The starting design is a 119-residue nanobody (VHH) that sets all three CDR loops against the helices and connecting loops of a bacterial DUF433 domain-containing protein.

Target sequence: MGATTVKHIKHPYVSFSPKISRGAPVITGTRVRVTDVAIEYDRLGFSPDQIVEAHPHLTLEAVHDALSYYYENRVSLDQKIRKEKDFIKKLSSKSTSFLKKALG

Starting nanobody: EVQLVESGGGVVQPGGSLRLSCAASGFTLEFLILYWYRQAAGIERELIASILYEGYAYYVDSVKGRFTISRDNSENTMYLQMNSLRAEDTGLYYCATYFFDDDGYRLVWGQGTLVTVSS

Folding the sequences together gives this model.
């Protein structure tokens, strides 16, 4: 009689697909990235309930699993968030030249 | 300043159509998740549609098949095409997205545009 083995499913609601966001971690069955959830929660201060209200196709368990995954991988995911922020800011500087002209 | 400005609301008969626009100034909408919300009298503001950076859209059941959210990054504008309008679609419609600078992230809302569906 073999020993009973308990299998741990670390993040059942987080998945990876090369077809979705170039393989970034997403909530399973959706295109919502773990970093999207992290921005709403950590940066914007949304509660998990408010995140589900903003994304009614998500569940509370999927949101909490995404946040758990985020904190386990926070160093690399925060770097990705920062790189994306910097990239978008660089694109935005082209369209904000009117603001600089108006102020100067 | 950073702004979102909705337009395209009006009075329409049941079964009619309207197209709402949400134009951004002071920042680019490209690569952001964009949202449409609505608020009927006596009801909390509710999300009705969102569109991801890649153009993939999500809708609540009450508007699926009737409303289409879209984005035009070259015009820095998103749209909500509303077809087969019903009386219960009457309300104030808001667009929203995230803005971020060196200090952090914040949600940006438009002022709203009124849609009235009446016979």
């Amino acid at each position: 009689m073999g020993a009973t083995t308990v299998k741990h499913i670390k993040h059942p609601y987080v998945s990876f697909s090369p077809k979705i966001s170039r393989g970034a971690p997403v909530i399973t069955g959706t295109r919502v990235r773990v970093t999207d959830v992290a921005i709403e929660y950590d940066r914007l201060g949304f509660s998990p309930d408010q995140i589900v209200e903003a994304h009614p196709h998500l569940t509370l368990e999927a949101v909490h699993d995404a946040l758990s995954y985020y904190y386990e991988n926070r160093v690399s995911l925060d770097q990705k968030i920062r790189k994306e922020k910097d990239f978008i800011k660089k694109l935005s500087s082209k369209s904000t030249s009117f603001l600089k002209k108006a102020l100067g | 300043e950073v702004q979102l400005v909705e337009s395209g609301g009006g009075v329409v008969q049941p079964g009619g159509s309207l197209r709402l626009s949400c134009a951004a100034s002071g920042f680019t909408l490209e690569f952001l998740i964009l949202y449409w919300y609505r608020q009927a009298a006596g009801i909390e503001r509710e999300l009705i549609a969102s569109i991801l950076y890649e153009g993939y859209a999500y809708y609540v059941d009450s508007v699926k098949g009737r409303f289409t959210i879209s984005r035009d990054n070259s015009e820095n504008t998103m749209y909500l095409q509303m077809n087969s309008l019903r009386a219960e679609d009457t309300g104030l419609y808001y667009c929203a997205t995230y803005f971020f600078d060196d200090d952090g992230y914040r949600l940006v809302w438009g002022q709203g545009t009124l849609v009235t569906v009446s016979s």

Residues are numbered sequentially along each chain, not by an antibody scheme. Every structure and every effect on binding described here is a computed prediction, not a measurement.

In CDR1, Thr28 rests on target Ser92, Phe31 lies against Phe87, Ile88 and Leu91, Ile33 meets Asp36, and Tyr35 hydrogen-bonds to Glu40. CDR2 gathers Leu52, Glu54 and Tyr56 around target Arg31 and places Tyr58 on His57, while framework Leu47 touches target Ala54. CDR3 covers target Lys85, Ile88 and Lys89 on one side and Ile39, Arg43, Leu44 and Phe46 on the other.

Trial 1 makes two CDR3 replacements, Tyr105 to Gln and Leu107 to Glu. The tyrosine lies against target Ile39, Arg43 and Lys85, and the leucine against Phe46. Predicted binding is greatly reduced, and the nanobody has no dependable placement. Putting polar groups on a partly hydrophobic surface is a likely cause, though the two effects cannot be separated.

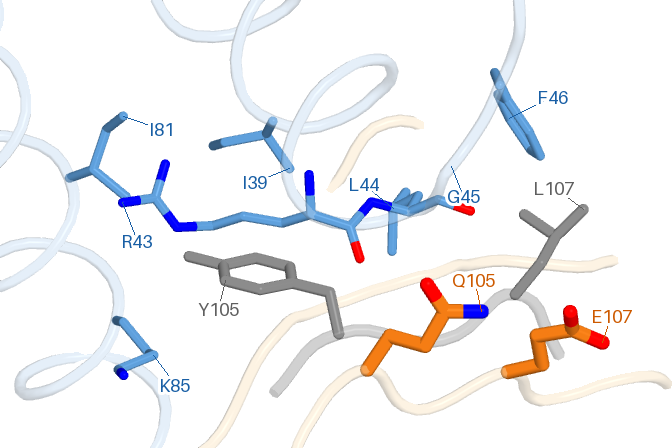
Tyr105 to Gln and Leu107 to Glu near target Ile39, Arg43, Phe46 and Lys85, with old side chains gray, new ones orange and target residues blue. These views use one predicted model apiece and draw its polar contacts as dashes; the text follows the consensus of the predictions, so the two can differ.

Trial 2 changes Tyr35 to Asn and Phe100 to Thr, altering the partner of target Glu40 and the ring that covers Lys85, Ile88 and Lys89. The variant comes out far behind in the prediction, with no reliable pose. Asparagine may be too short to reach Glu40, and threonine offers less nonpolar surface.

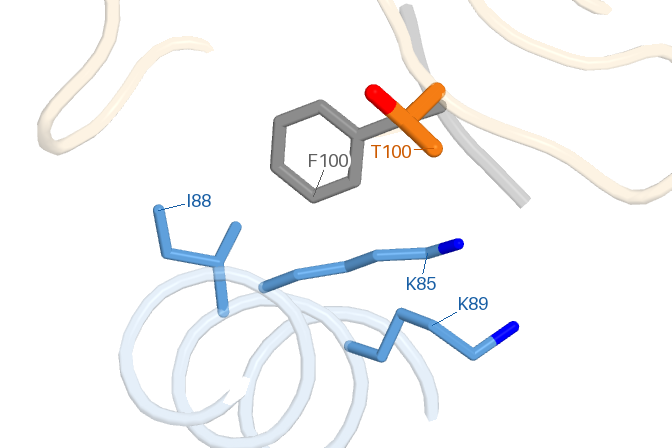
Phe100 to Thr, laid onto the earlier design's pose, beside target Lys85, Ile88 and Lys89.

Trial 3 takes Asp101 to Glu, at a CDR3 position that makes a backbone hydrogen bond to target Lys85. Predicted binding is essentially unchanged, so the starting design remains the incumbent. The bond persists, as one would expect of a contact that does not use the side chain.

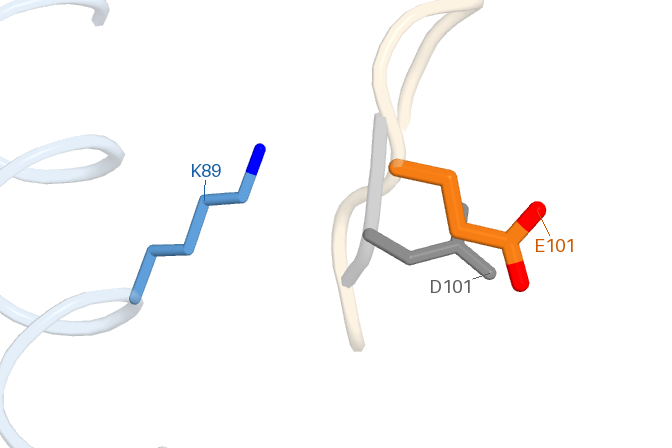
Asp101 to Glu, shown with target Lys89.

Trial 4 pairs Thr28 to Ile with Tyr35 to Ile, at the CDR1 contacts with target Ser92 and Glu40 respectively. The modelled interface deteriorates, and the pose is too uncertain to read. An isoleucine side chain cannot hydrogen-bond to Glu40, which may account for the loss, although position 28 could contribute.

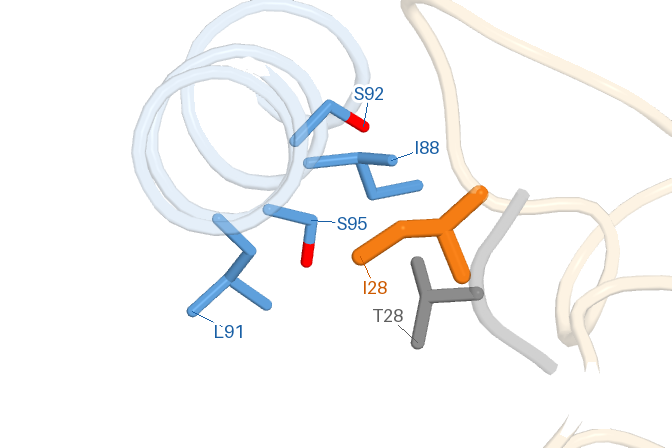
Thr28 to Ile among target Ile88, Leu91, Ser92 and Ser95.

In trial 5 the replacements are Leu52 to Glu and Arg106 to Trp. The leucine leans on target Arg31, while the CDR3 arginine only grazes Leu44. Predicted affinity is lower, and no trustworthy pose emerges. Glutamate might seem a natural partner for Arg31, but this site may need nonpolar packing more than charge. The bulky tryptophan is an equally open suspect.

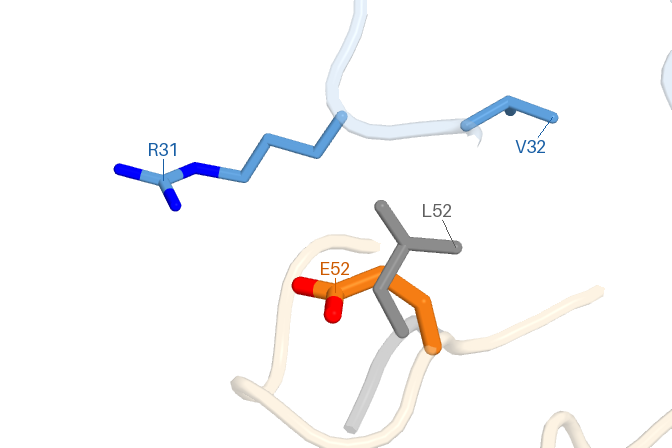
Leu52 to Glu next to target Arg31 and Val32.

Trial 6 changes only Tyr35 to Arg, at the hydrogen bond to target Glu40. The modelled interface improves greatly, and this variant becomes the incumbent. Arg35 forms a salt bridge with Glu40, lies against target Ala54, and hydrogen-bonds to both the Ala54 backbone and His55. Elsewhere, binder Tyr53 settles on target Arg33 and Asp101 loses its bond to Lys85. The gain probably comes from a long, positive side chain that complements the acid while donating hydrogen bonds to its neighbours.

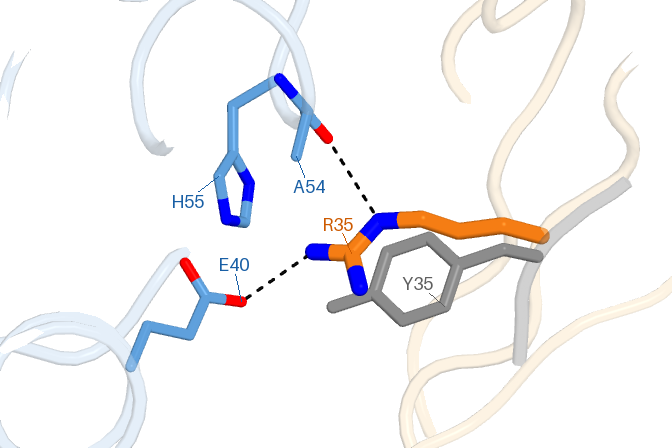
Tyr35 to Arg with target Glu40, Ala54 and His55.

Trial 7 combines Glu30 to Ser with Tyr53 to Lys. Glu30 in CDR1 just brushes target Leu91, whereas Tyr53 in CDR2 packs and hydrogen-bonds with Arg33 and Asp36. The prediction puts the variant about level with the incumbent, which stays. Ser30 has no lasting contact, and Lys53 forms a salt bridge with target Glu84 but sits near the positive Arg33. Binder Glu54 also loses its hydrogen bond to Ser21. These gains and losses plausibly cancel.

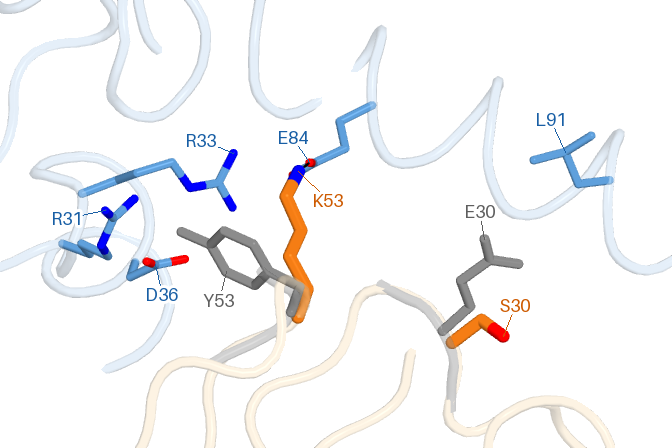
Tyr53 to Lys and Glu30 to Ser, with target Arg33, Asp36, Glu84 and Leu91.

Trial 8 turns Phe100 to Val, where the ring lies across target Lys85, Ile88 and Lys89. Predicted binding is improved, and Val100 is carried forward with Arg35. Valine keeps the same partners. Binder Thr28 gains a backbone hydrogen bond to Ser92 and Tyr105 reaches Ile81, while Tyr98 loses touch with Ile39. A compact hydrophobic residue may let the nanobody seat better against this helix.

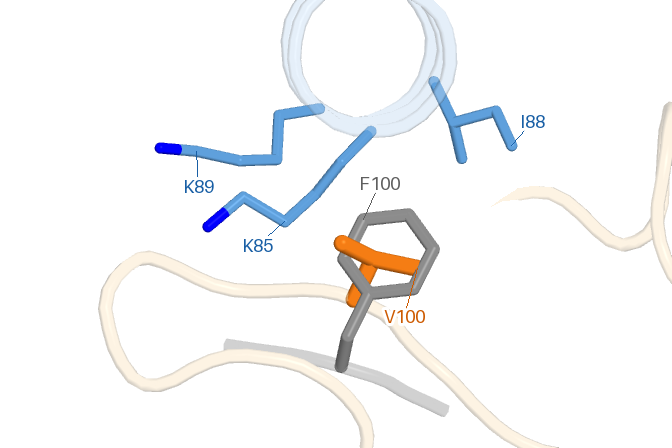
Phe100 to Val against target Lys85, Ile88 and Lys89.

Trial 9 changes Leu52 to Trp, at the CDR2 contact with target Arg31. Predicted affinity is much lower. The indole lies against target Val32, Asp36 and His55, while in CDR1 Thr28 loses its bond to Ser92 and Phe31 leaves Phe87 and Ile88. This suggests that the ring is too large for the site and makes room by displacing the binder.

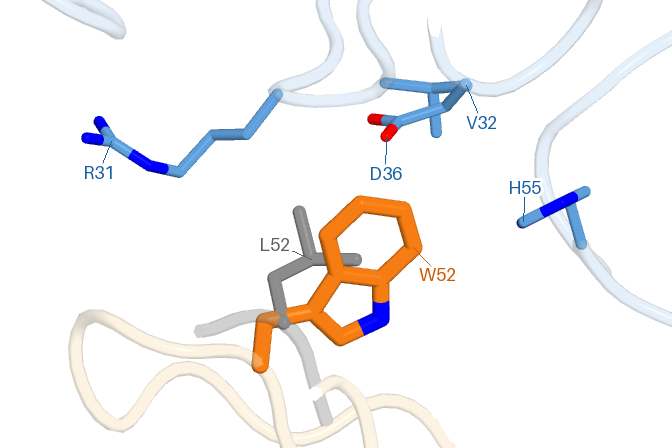
Leu52 to Trp amid target Arg31, Val32, Asp36 and His55.

Trial 10 brings together Phe31 to Gly and Tyr53 to Arg. In the incumbent, Phe31 covers target Phe87, Ile88 and Leu91, and Tyr53 touches Arg33 and hydrogen-bonds to Ser21. Predicted binding is about the same, and neither replacement is kept. Gly31 scarcely reaches Ile88, while Arg53 forms salt bridges with target Asp36 and Glu84, close to the like charge of Arg33. Binder Glu54 and Tyr105 lose their contacts with Ser21 and Ile81 respectively. Either the new bridges offset the lost packing, or that packing contributes little.

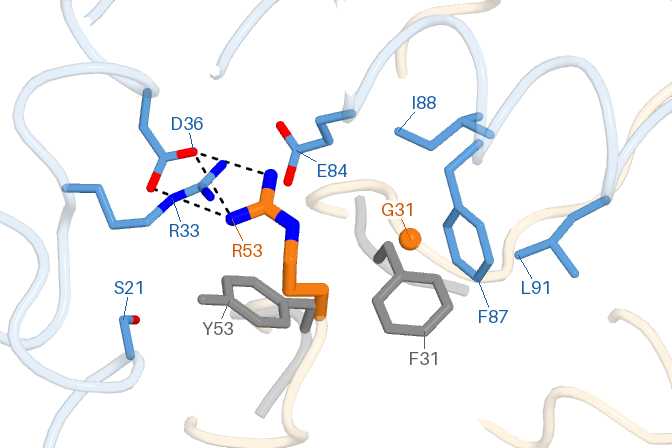
Tyr53 to Arg and Phe31 to Gly, with target Arg33, Asp36, Glu84, Phe87, Ile88 and Leu91.

Trial 11 makes the replacements Arg35 to Leu and Val100 to Gln. The arginine engages target Glu40, Ala54 and His55, and the valine touches Lys85, Ile88 and Lys89. The modelled interface deteriorates sharply, leaving no credible pose. A polar site receives a hydrocarbon and a packing site receives an amide, so either mismatch could be responsible.

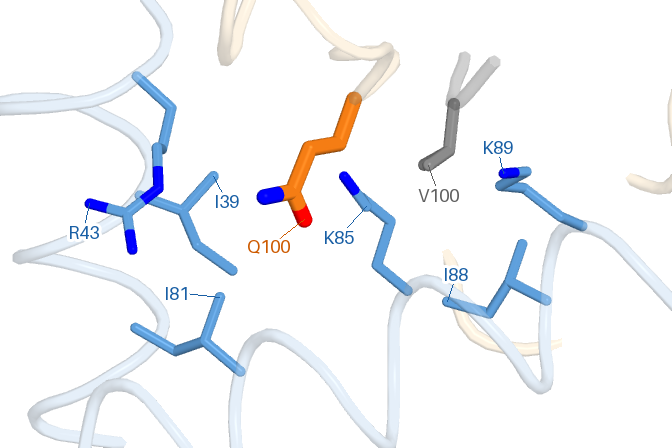
Val100 to Gln, laid onto the earlier design's pose, near target Ile39, Arg43, Lys85, Ile88 and Lys89.

Trial 12 tests Arg35 to Leu alone, again opposite target Glu40, Ala54 and His55. It too falls far behind in the prediction and cannot be placed reliably. This replacement is therefore enough for a large loss, most likely because leucine supplies neither the charge nor the hydrogen bonds. The cost of Gln100 remains unknown.

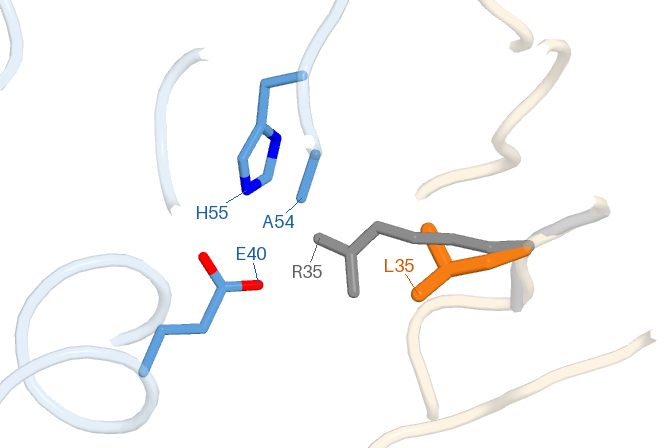
Arg35 to Leu, laid onto the earlier design's pose, facing target Glu40, Ala54 and His55.

Trial 13 changes Leu52 to Glu and Tyr58 to Thr in CDR2. Leu52 rests on target Arg31, and Tyr58 hydrogen-bonds to the Arg31 backbone while lying on Pro56 and His57. Predicted binding is strongly reduced, and the pose is unresolved. Threonine probably cannot span the tyrosine's contacts. Glu52 now appears in two losing variants, although neither isolates it.

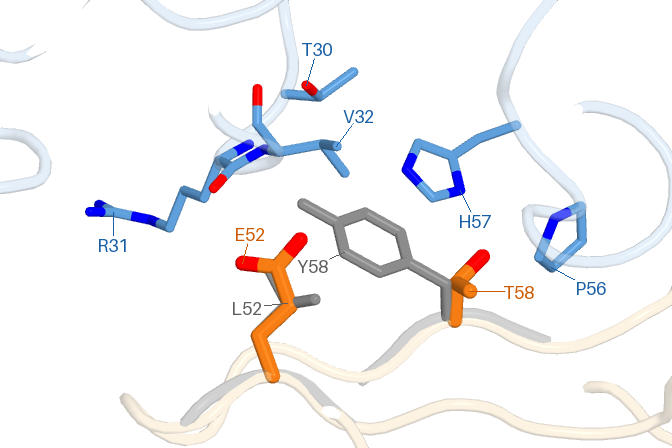
Tyr58 to Thr and Leu52 to Glu, laid onto the earlier design's pose, with target Thr30, Arg31, Val32, Pro56 and His57.

Trial 14 couples Tyr53 to Ser with Arg106 to His. The tyrosine contacts target Ser21 and Arg33, and the arginine skims Leu44. The variant comes out ahead in the prediction and becomes the incumbent. Ser53 and His106 make only glancing contact with Arg33 and Leu44 respectively. Binder Glu54 now packs against Arg31 but gives up its bond to Ser21, and Tyr105 leaves Ile81. These contacts do not clearly explain the gain, and neither replacement can take the credit alone.

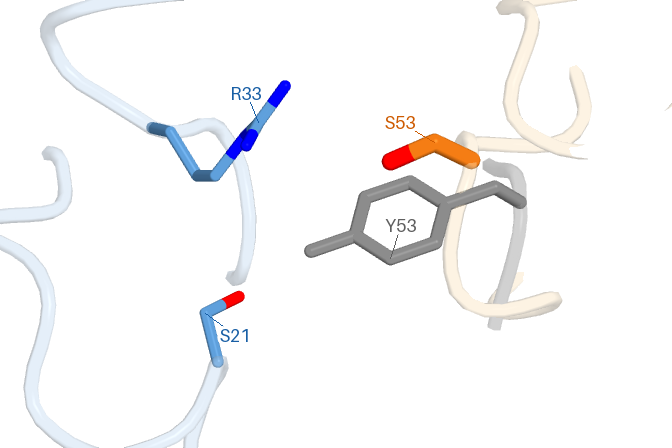
Tyr53 to Ser beside target Ser21 and Arg33.

Trial 15 applies Tyr105 to Gln by itself, where the ring lies among target Ile39, Arg43, Leu44 and Lys85. Predicted affinity is lower. Gln105 hydrogen-bonds to the Arg43 backbone and still touches Leu44, but the binder shifts: Val100 meets Arg43 and Leu44, Tyr98 meets Phe46, and Thr28 comes away from Leu91 and Ser92. The broad aromatic ring seems to hold the nanobody in register in a way that a new hydrogen bond cannot.

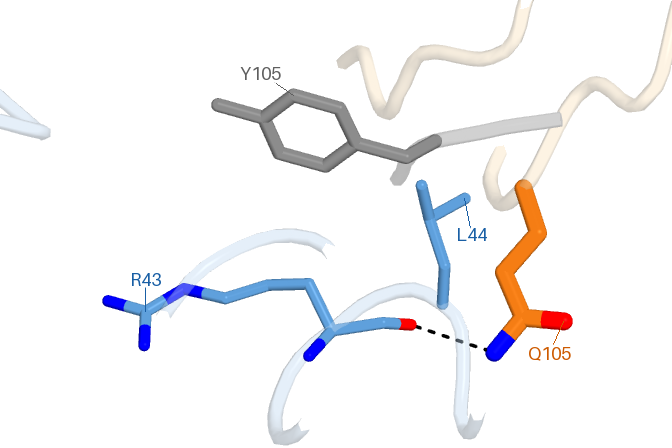
Tyr105 to Gln, with the old binder laid onto the new pose, by target Arg43 and Leu44.

Trial 16 isolates Phe31 to Gly, at the CDR1 contact with target Phe87, Ile88 and Leu91. Predicted binding is effectively unchanged, and the incumbent stays. Glycine keeps only a faint touch on Ile88, and binder Glu54 no longer packs against Arg31. With no second replacement to compensate, the ring appears dispensable despite its well-matched hydrophobic neighbours.

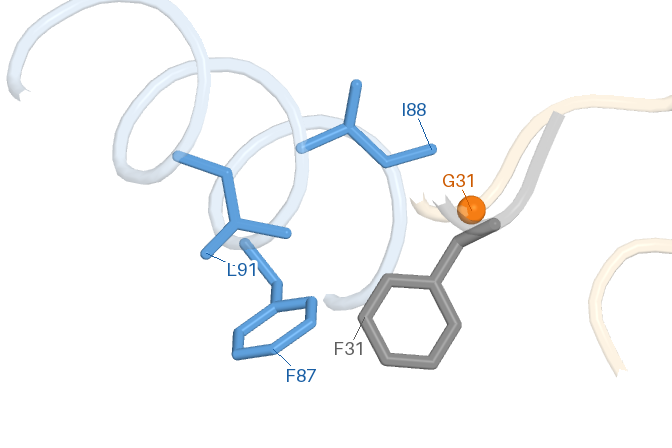
Phe31 to Gly opposite target Phe87, Ile88 and Leu91.

Trial 17 shortens Glu54 to Asp, where the binder's glutamate lies along target Arg31. The modelled interface is neither better nor worse, and Glu54 is retained. Asp54 forms a salt bridge with Arg31, so the two acids seem to serve about equally.

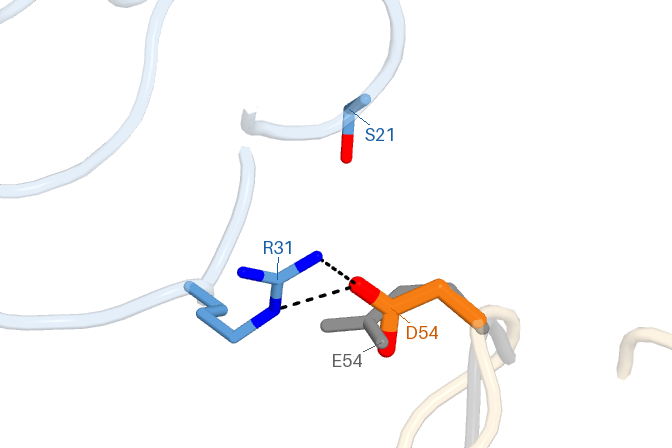
Glu54 to Asp with target Ser21 and Arg31.

The best design overall is the one from trial 14, which carries Tyr35 to Arg, Tyr53 to Ser, Phe100 to Val and Arg106 to His. It comes out far ahead of the start in the prediction, and its interface is modelled with confidence.

Final nanobody: EVQLVESGGGVVQPGGSLRLSCAASGFTLEFLILRWYRQAAGIERELIASILSEGYAYYVDSVKGRFTISRDNSENTMYLQMNSLRAEDTGLYYCATYFVDDDGYHLVWGQGTLVTVSS

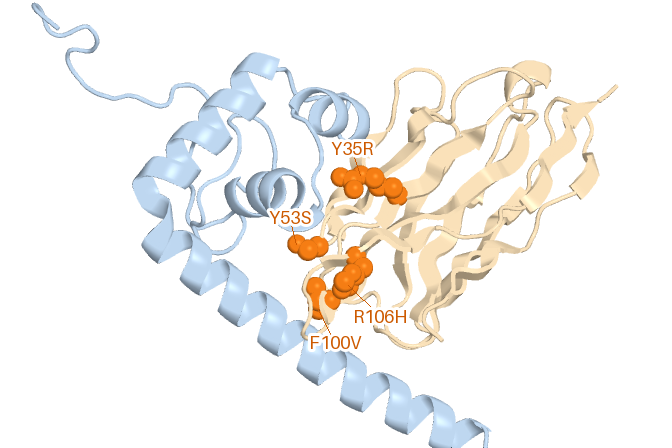
The whole final complex, with the target pale blue, the binder pale orange and the side chains that differ from the start as orange spheres.

Against this target, the predictions favor above all an arginine at binder position 35, where it can pair with target Glu40 and hydrogen-bond to Ala54 and His55. In CDR3 they favor a compact hydrophobic residue at 100, valine over phenylalanine, against target Lys85, Ile88 and Lys89, and a tyrosine at 105 against Ile39, Arg43 and Leu44. In CDR2 they favor a medium-sized nonpolar residue such as leucine at 52, beside target Arg31 and Val32. Binder Tyr58 and Leu107 are sensible to keep, and Ser53 with His106 is preferred as a pair, though all of these rest on trials with two replacements.

The predictions tolerate losing the ring at binder position 31 and accept either acid at 54 and 101, while variants with a positive residue at 53, near target Arg33, show no net gain despite new salt bridges. They disfavor leucine at 35, tryptophan at 52 and glutamine at 105. With less certainty, they also argue against other short side chains at 35, an acid at 52, and polar residues at 100 or 107.